The target was 8-oxo-dGTP diphosphatase, with this sequence: MKTINVVAAIIVSEDRKIFATQRGYGDYKGWWEFPGGKIEEGESKEEALKREILEELACPISVDRFFDSIDYDYPKFHLHMDCFLCSLEGKEPSLVEHMSAKWLSVSELDDVKWLEADLSIIEKLKREH

The starting minibinder had this sequence: SEEFRRDFRRLIRMKVRVLSDYLGGAMAAKGISLADFQRELGAATDWDEARRIARRYREAAEQ

Here is the predicted structure of the unmutated complex.
Amino acid sequence: MKTINVVAAIIVSEDRKIFATQRGYGDYKGWWEFPGGKIEEGESKEEALKREILEELACPISVDRFFDSIDYDYPKFHLHMDCFLCSLEGKEPSLVEHMSAKWLSVSELDDVKWLEADLSIIEKLKREH
Amino acid sequence: SEEFRRDFRRLIRMKVRVLSDYLGGAMAAKGISLADFQRELGAATDWDEARRIARRYREAAEQ
């Protein structure tokens, strides 16, 4: 089974809210996720993450530290996802590809339908808050 | 399907608008046509094409 390696941004605001995005197209359209994408040839994880966030949200970010990884089996591939805590660098995110987005406090994390692969990250966020 | 094409067209128009605002100044500084960007991106027929067009213009504006 092929492994797809992705990076994801947990963007945290100054008031400790977490930025969640709703997929606008493709498989799992309408489901909620942390923004990010595949690591491309020659990129570090930080480079890939900054590039993906510019492409998806049109904003610069700081990649602050590694948070956790997940491994998840989809029917056709294995997902390996590295999640990083991130901060905004002065500009608010703009939706480029997602159909919606929300800033969620930790108590609000269950208000949206997260992709199943992301649930372990959600549970860790709830424990560490 | 028609619903897919309608949703795709809506999201592409949003992408054109948002990225025009985000990249417009950098493109102008490099003499890159905003109108060409908007026309090419607006004509994309799938997300892979749209992402390639947007990346090409962003990279050109940054160099």
């Amino acid at each position: 089974m092929k492994t797809i390696n992705v990076v994801a941004a947990i963007i945290v605001s100054e008031d400790r809210k977490i930025f969640a995005t709703q997929r606008g197209y493709g498989d799992y359209k309408g489901w909620w996720e942390f923004p990010g994408g595949k690591i491309e040839e020659g990129e570090s994880k930080e480079e890939a993450l900054k590039r993906e966030i510019l492409e998806e949200l049109a904003c610069p970010i700081s990649v602050d530290r590694f948070f956790d990884s997940i491994d998840y089996d989809y029917p056709k591939f294995h997902l390996h996802m590295d999640c990083f805590l991130c901060s905004l660098e002065g500009k608010e995110p703009s939706l480029v590809e997602h159909m919606s987005a929300k800033w969620l406090s930790v108590s609000e994390l269950d208000d949206v339908k997260w992709l199943e692969a992301d649930l372990s990250i959600i549970e860790k966020l709830k424990r560490e808050h | 399907s028609e619903e897919f094409r309608r949703d795709f067209r809506r999201l592409i128009r949003m992408k054109v608008r948002v990225l025009s605002d985000y990249l417009g100044g950098a493109m102008a500084a490099k003499g890159i046509s905003l109108a060409d960007f908007q026309r090419e991106l607006g004509a994309a027929t799938d997300w892979d094409e749209a992402r390639r067009i947007a990346r090409r213009y962003r990279e050109a504006a940054e160099q």

All structures and changes in binding described here were predicted by computation, and none was measured.

The first design changed binder Leu19 to Met and Arg51 to Lys. Leu19, in helix 1, had rested against target Val96, while Arg51, in helix 3, had hydrogen-bonded to target Tyr25 and formed salt bridges with Glu56 and Glu97. Predicted binding was reduced, and the start remained the running best. The variant could not be placed reliably on the target, so contacts offered no explanation.

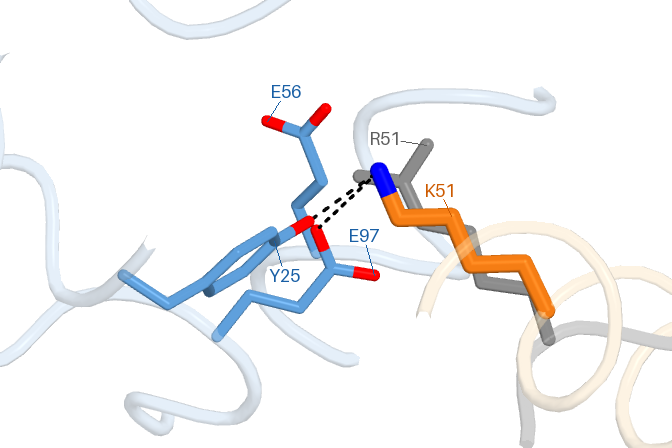
Binder Arg51 to Lys, with the old side chain gray, the new one orange, and target Tyr25, Glu56 and Glu97 blue. The close-ups each come from a single predicted structure, whose polar contacts are dashed; the discussion ignores those that don't recur across predictions.

Next, binder Phe4 to Tyr was paired with Tyr22 to Phe, both in helix 1. Phe4 had lacked a consistent partner, whereas Tyr22 had lain against target Leu54, Ala58 and Lys91. The predicted gain was large, and both changes were kept. Phe22 retained those neighbours, Tyr4 met target Tyr25, and binder Glu3 and Asp7 gained contacts with target Lys29. The wider interface may have helped, though neither change was tested alone.

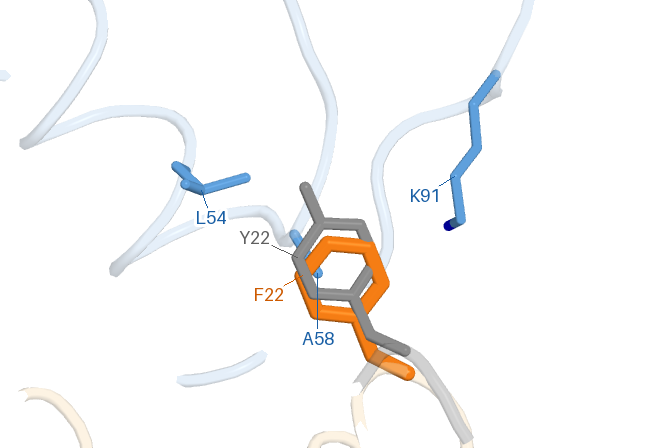
Binder Tyr22 to Phe, beside target Leu54, Ala58 and Lys91.

On this new running best, binder Phe22 to Leu replaced the ring facing target Leu54, Ala58 and Lys91. Predicted binding was essentially unchanged, and Phe22 stayed. Leucine only grazed target Ala58, Lys91 and Ser94, suggesting that close packing here was dispensable.

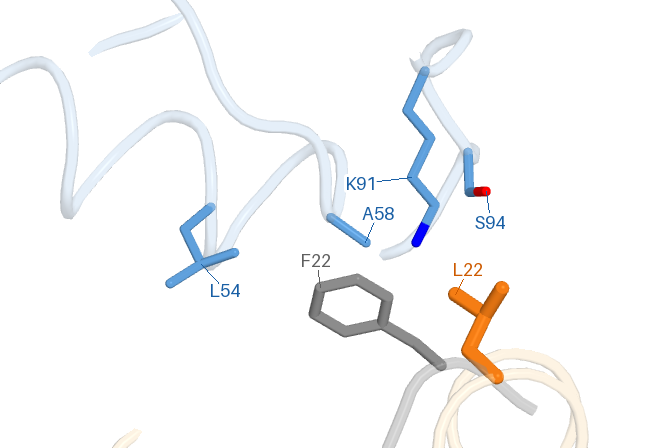
Binder Phe22 to Leu, near target Leu54, Ala58, Lys91 and Ser94.

Binder Lys15 to Tyr came with Trp47 to Arg. Lys15 had touched target Val96 and paired with Glu97, and Trp47, in helix 3, had leaned on target Tyr25 and Glu97. Predicted affinity fell sharply. Both new residues engaged Glu97, by a hydrogen bond and a salt bridge respectively, but binder Leu11 lost target Gly24, and binder Met14 lost target Leu95 and Val96. Helix 1 may have become less well seated.

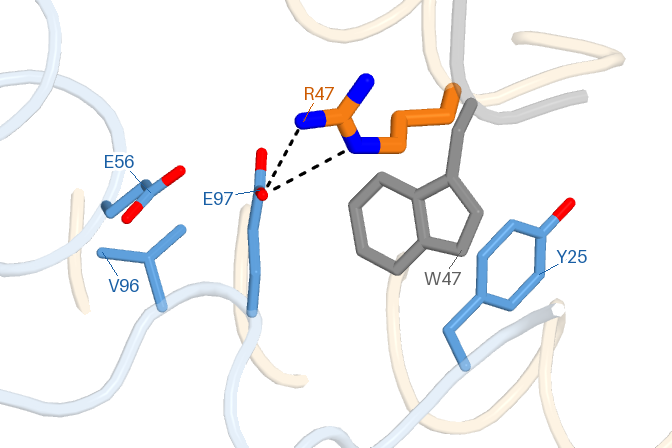
Binder Trp47 to Arg, with target Tyr25, Glu56, Val96 and Glu97.

Another design combined binder Trp47 to Ile with Arg58 to Trp. Trp47 had contacted target Tyr25 and Glu97, while Arg58 had touched target Leu54 and formed a salt bridge with Glu55. The result was a predicted loss. Ile47 reached only Tyr25, and Trp58 kept both neighbours without the charge pairing. Either missing interaction could have mattered.

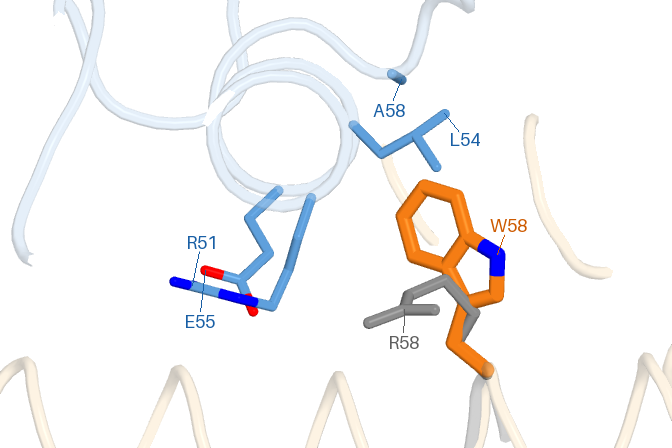
Binder Arg58 to Trp, with target Arg51, Leu54, Glu55 and Ala58.

Binder Phe22 to Leu was then combined with Trp47 to Phe, altering one ring beside target Leu54, Ala58 and Lys91 and another beside target Tyr25 and Glu97. By the score, this design was inferior to the running best. Leu22 again made only light contact, and Phe47 kept the tryptophan's partners. Since Leu22 alone had been neutral, Phe47 was the likelier cause, perhaps because its ring offered less surface and no polar group in compensation.

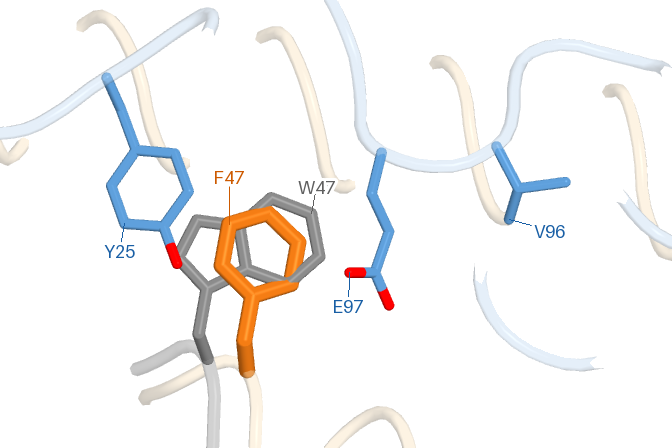
Binder Trp47 to Phe, beside target Tyr25, Val96 and Glu97.

Binder Leu11 to Tyr enlarged a helix 1 residue that had sat against target Gly24 and Tyr25. Predicted binding was greatly reduced. No dependable bound arrangement emerged, so crowding of the target loop by the ring remained a conjecture.

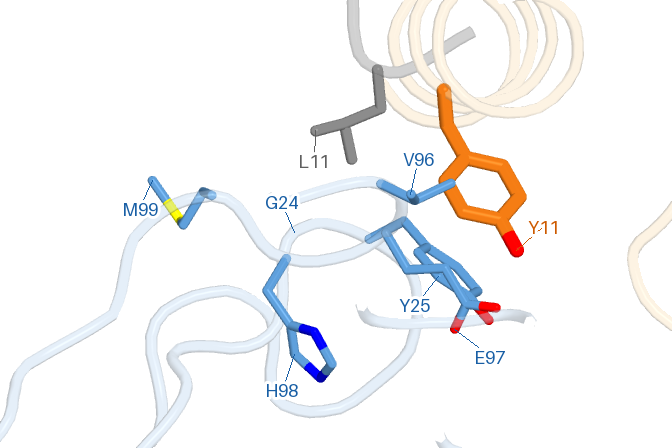
Binder Leu11 to Tyr, near target Gly24, Tyr25 and Val96 through Met99.

In helix 3, binder Arg58 to His replaced the side chain that had touched target Leu54 and paired with Glu55. A large predicted loss followed, and the binder's position became uncertain. Histidine, shorter and mostly uncharged, was probably a poor substitute beside the glutamate.

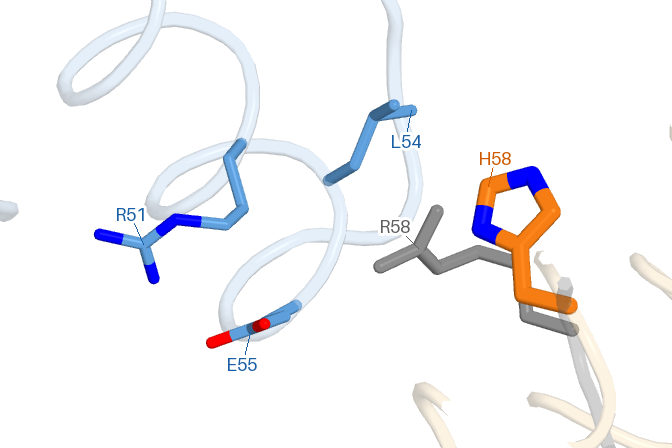
Binder Arg58 to His, with target Arg51, Leu54 and Glu55.

Binder Met14 to Gln put an amide where methionine had lain along target Leu95, Val96 and Glu97. Predicted affinity rose, and this design became the running best. Gln14 hydrogen-bonded to the backbone of target Leu95 and His98, and binder Val18 gained contact with Leu95. Loops often leave backbone groups free, and glutamine apparently satisfied these with little change in bulk.

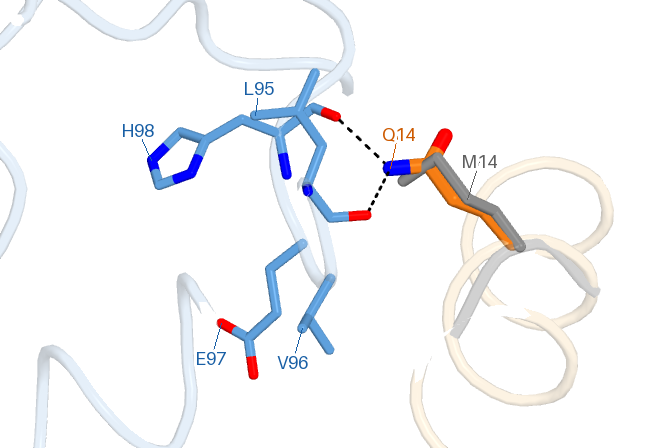
Binder Met14 to Gln, beside target Leu95, Val96, Glu97 and His98.

Binder Gln14 to Tyr then exchanged that amide, bonded to target Leu95 and His98, for a phenol. Predicted affinity fell steeply, and the complex could not be modelled with confidence. The rigid ring presumably could not reproduce glutamine's fit to the backbone.

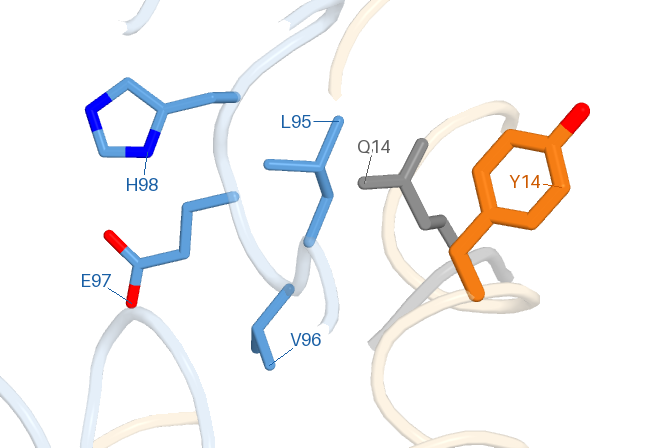
Binder Gln14 to Tyr, with target Leu95 through His98.

Binder Gln14 to Tyr was also tried with Arg51 to His. Gln14 had held the same backbone groups, while binder Arg51 had paired with target Glu52, Glu55, Glu56 and Glu97, close to the target's own Arg51. The design was far inferior by the score. The binder adopted a different pose, with Tyr14 bonded to the backbone of target Val12 and Leu88, and His51 to target Glu89. These contacts likely reflected loss of the original anchors.

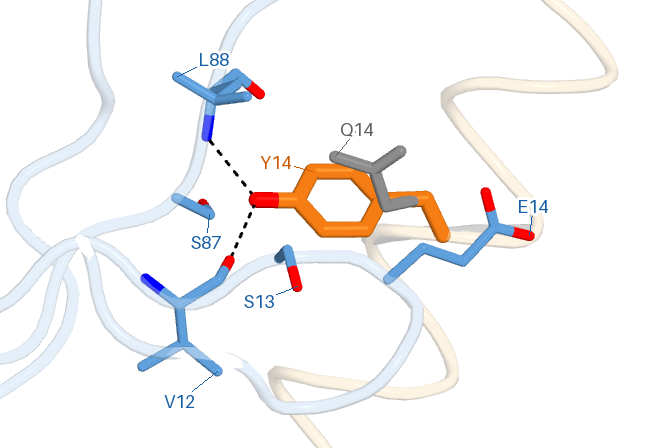
Binder Gln14 to Tyr, with the old binder laid onto the new pose near target Val12, Ser13, Glu14, Ser87 and Leu88.

Binder Arg55 to Tyr and Arg58 to Tyr removed two charges from helix 3. Arg55 had paired with target Glu40 and Glu55 near target Arg51, and Arg58 had engaged target Leu54 and Glu55. Predicted binding was strongly reduced. The tyrosines rested on target Arg51 and Leu54 respectively, but this packing apparently could not replace the salt bridges.

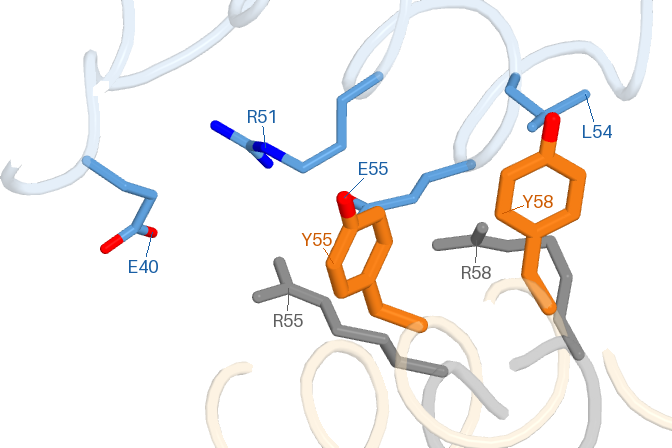
Binder Arg55 to Tyr and Arg58 to Tyr, with target Glu40, Arg51, Leu54 and Glu55.

Binder Leu11 to Tyr was next joined by Gln14 to Val. Leu11 had touched target Gly24 and Tyr25, and Gln14 the backbone of target Leu95 and His98. The predicted loss was large, with no reliable placement. Valine's side chain could form no hydrogen bonds, but Tyr11 alone had already been very costly, leaving valine's share unknown.

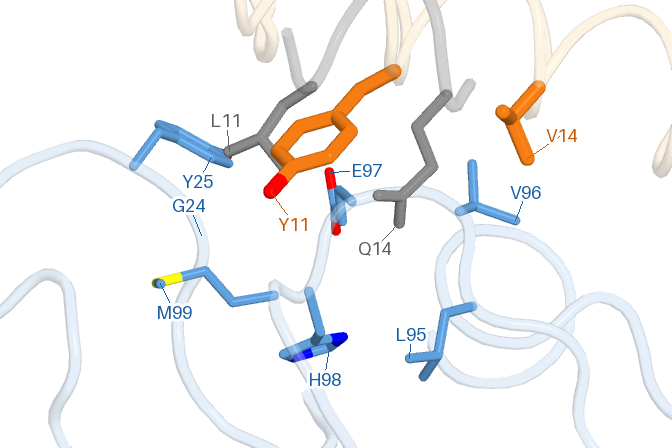
Binder Leu11 to Tyr and Gln14 to Val, near target Gly24, Tyr25 and Leu95 through Met99.

Binder Phe22 to Trp enlarged the ring against target Leu54, Ala58 and Lys91. This left predicted binding about level, and Phe22 was retained. Tryptophan touched the same residues, which again suggested a site tolerant of different sizes.

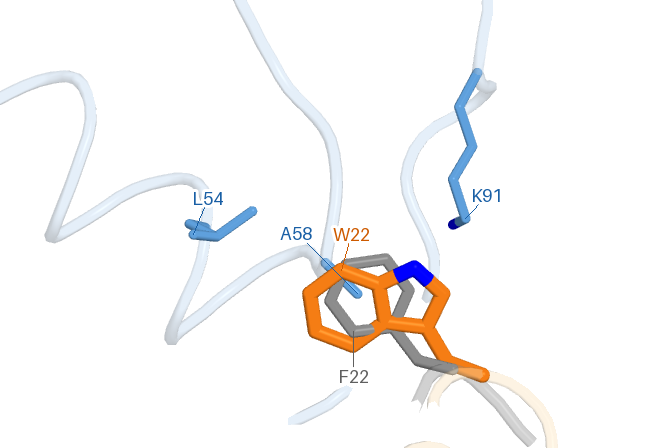
Binder Phe22 to Trp, beside target Leu54, Ala58 and Lys91.

Binder Phe8 to Val was combined with Trp47 to Asn. Phe8 had made no lasting target contact, while Trp47 had lain against target Tyr25 and Glu97 and by now also hydrogen-bonded to Tyr25. Predicted binding was improved, and both changes entered the running best. Val8 brushed Tyr25, while Asn47 stayed against that ring and hydrogen-bonded to both it and Glu97. A compact amide may have suited this partly polar site, although its effect could not be separated from that of Val8.

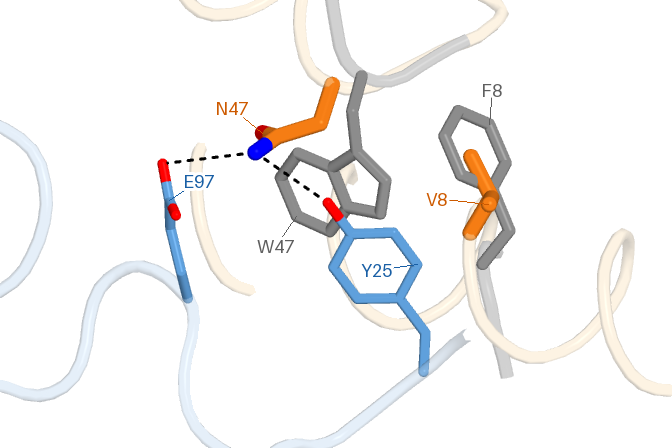
Binder Trp47 to Asn and Phe8 to Val, with target Tyr25 and Glu97.

Binder Arg51 to Tyr replaced the partner of target Glu52, Glu55, Glu56 and Glu97. Predicted affinity fell far below that of the running best, and no trustworthy pose was found. A neutral ring probably left this acidic cluster without its countercharge.

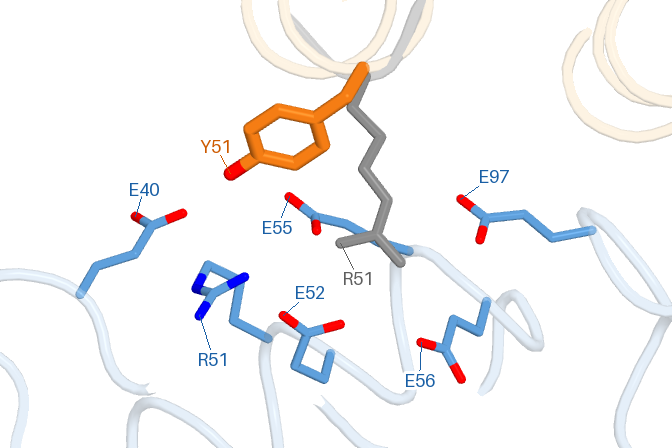
Binder Arg51 to Tyr, laid onto the earlier design's pose among target Glu40, Arg51, Glu52, Glu55, Glu56 and Glu97.

Binder Lys15 to Glu accompanied Arg55 to Gln. Lys15 had touched target Val96 and paired with Glu97, and Arg55 had bridged target Glu40 and Glu55. Predicted binding was much reduced, and the binding geometry was unresolved. Reversing one positive charge and removing another plausibly spoiled the match to the acidic surface, in unknown proportions.

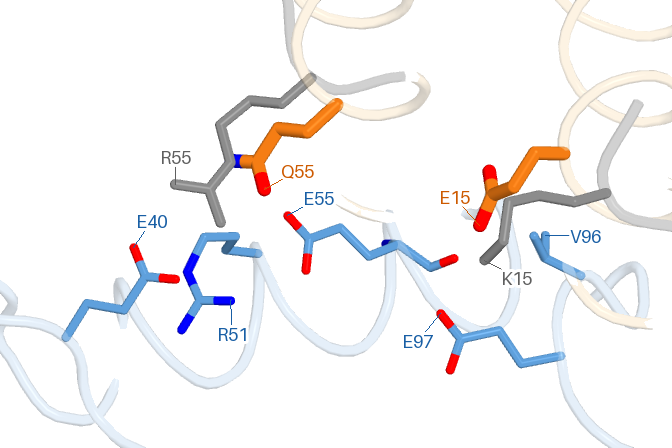
Binder Arg55 to Gln and Lys15 to Glu, laid onto the earlier design's pose near target Glu40, Arg51, Glu55, Val96 and Glu97.

The best design overall carried Phe4 to Tyr, Phe8 to Val, Met14 to Gln, Tyr22 to Phe and Trp47 to Asn. Its predicted binding was greatly improved over the start, and its interface was modelled with confidence.

Its sequence was: SEEYRRDVRRLIRQKVRVLSDFLGGAMAAKGISLADFQRELGAATDNDEARRIARRYREAAEQ

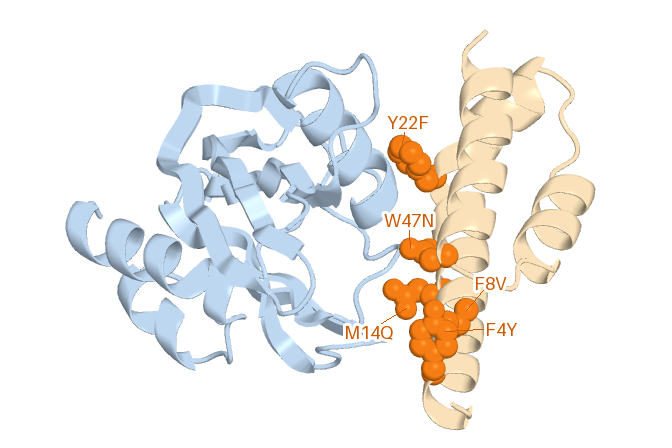
The final complex, with the target pale blue, the binder pale orange, and side chains that differ from the start as orange spheres.

The predictions favored positive side chains facing the target's glutamates: binder Arg51 at the acidic cluster, Arg55 at Glu40 and Glu55, and Lys15 at Glu97, though the latter two were varied only alongside other changes. They also favored keeping binder Arg58, even though it touched only target Leu54 in the final model. Along the target's loops, the preferred binder offered Gln14 to the backbone of Leu95 and His98, aliphatic Val18 and Leu19 to Val96, and Leu11 to Tyr25. Binder Tyr4 and Asn47 also met that tyrosine, each having arrived in a favorable pair of changes, while position 22 accepted Leu, Phe or Trp about equally. The predictions argued against tyrosine at binder positions 11 and 14, probably against phenylalanine at 47, and consistently against giving up the interface arginines of helix 3.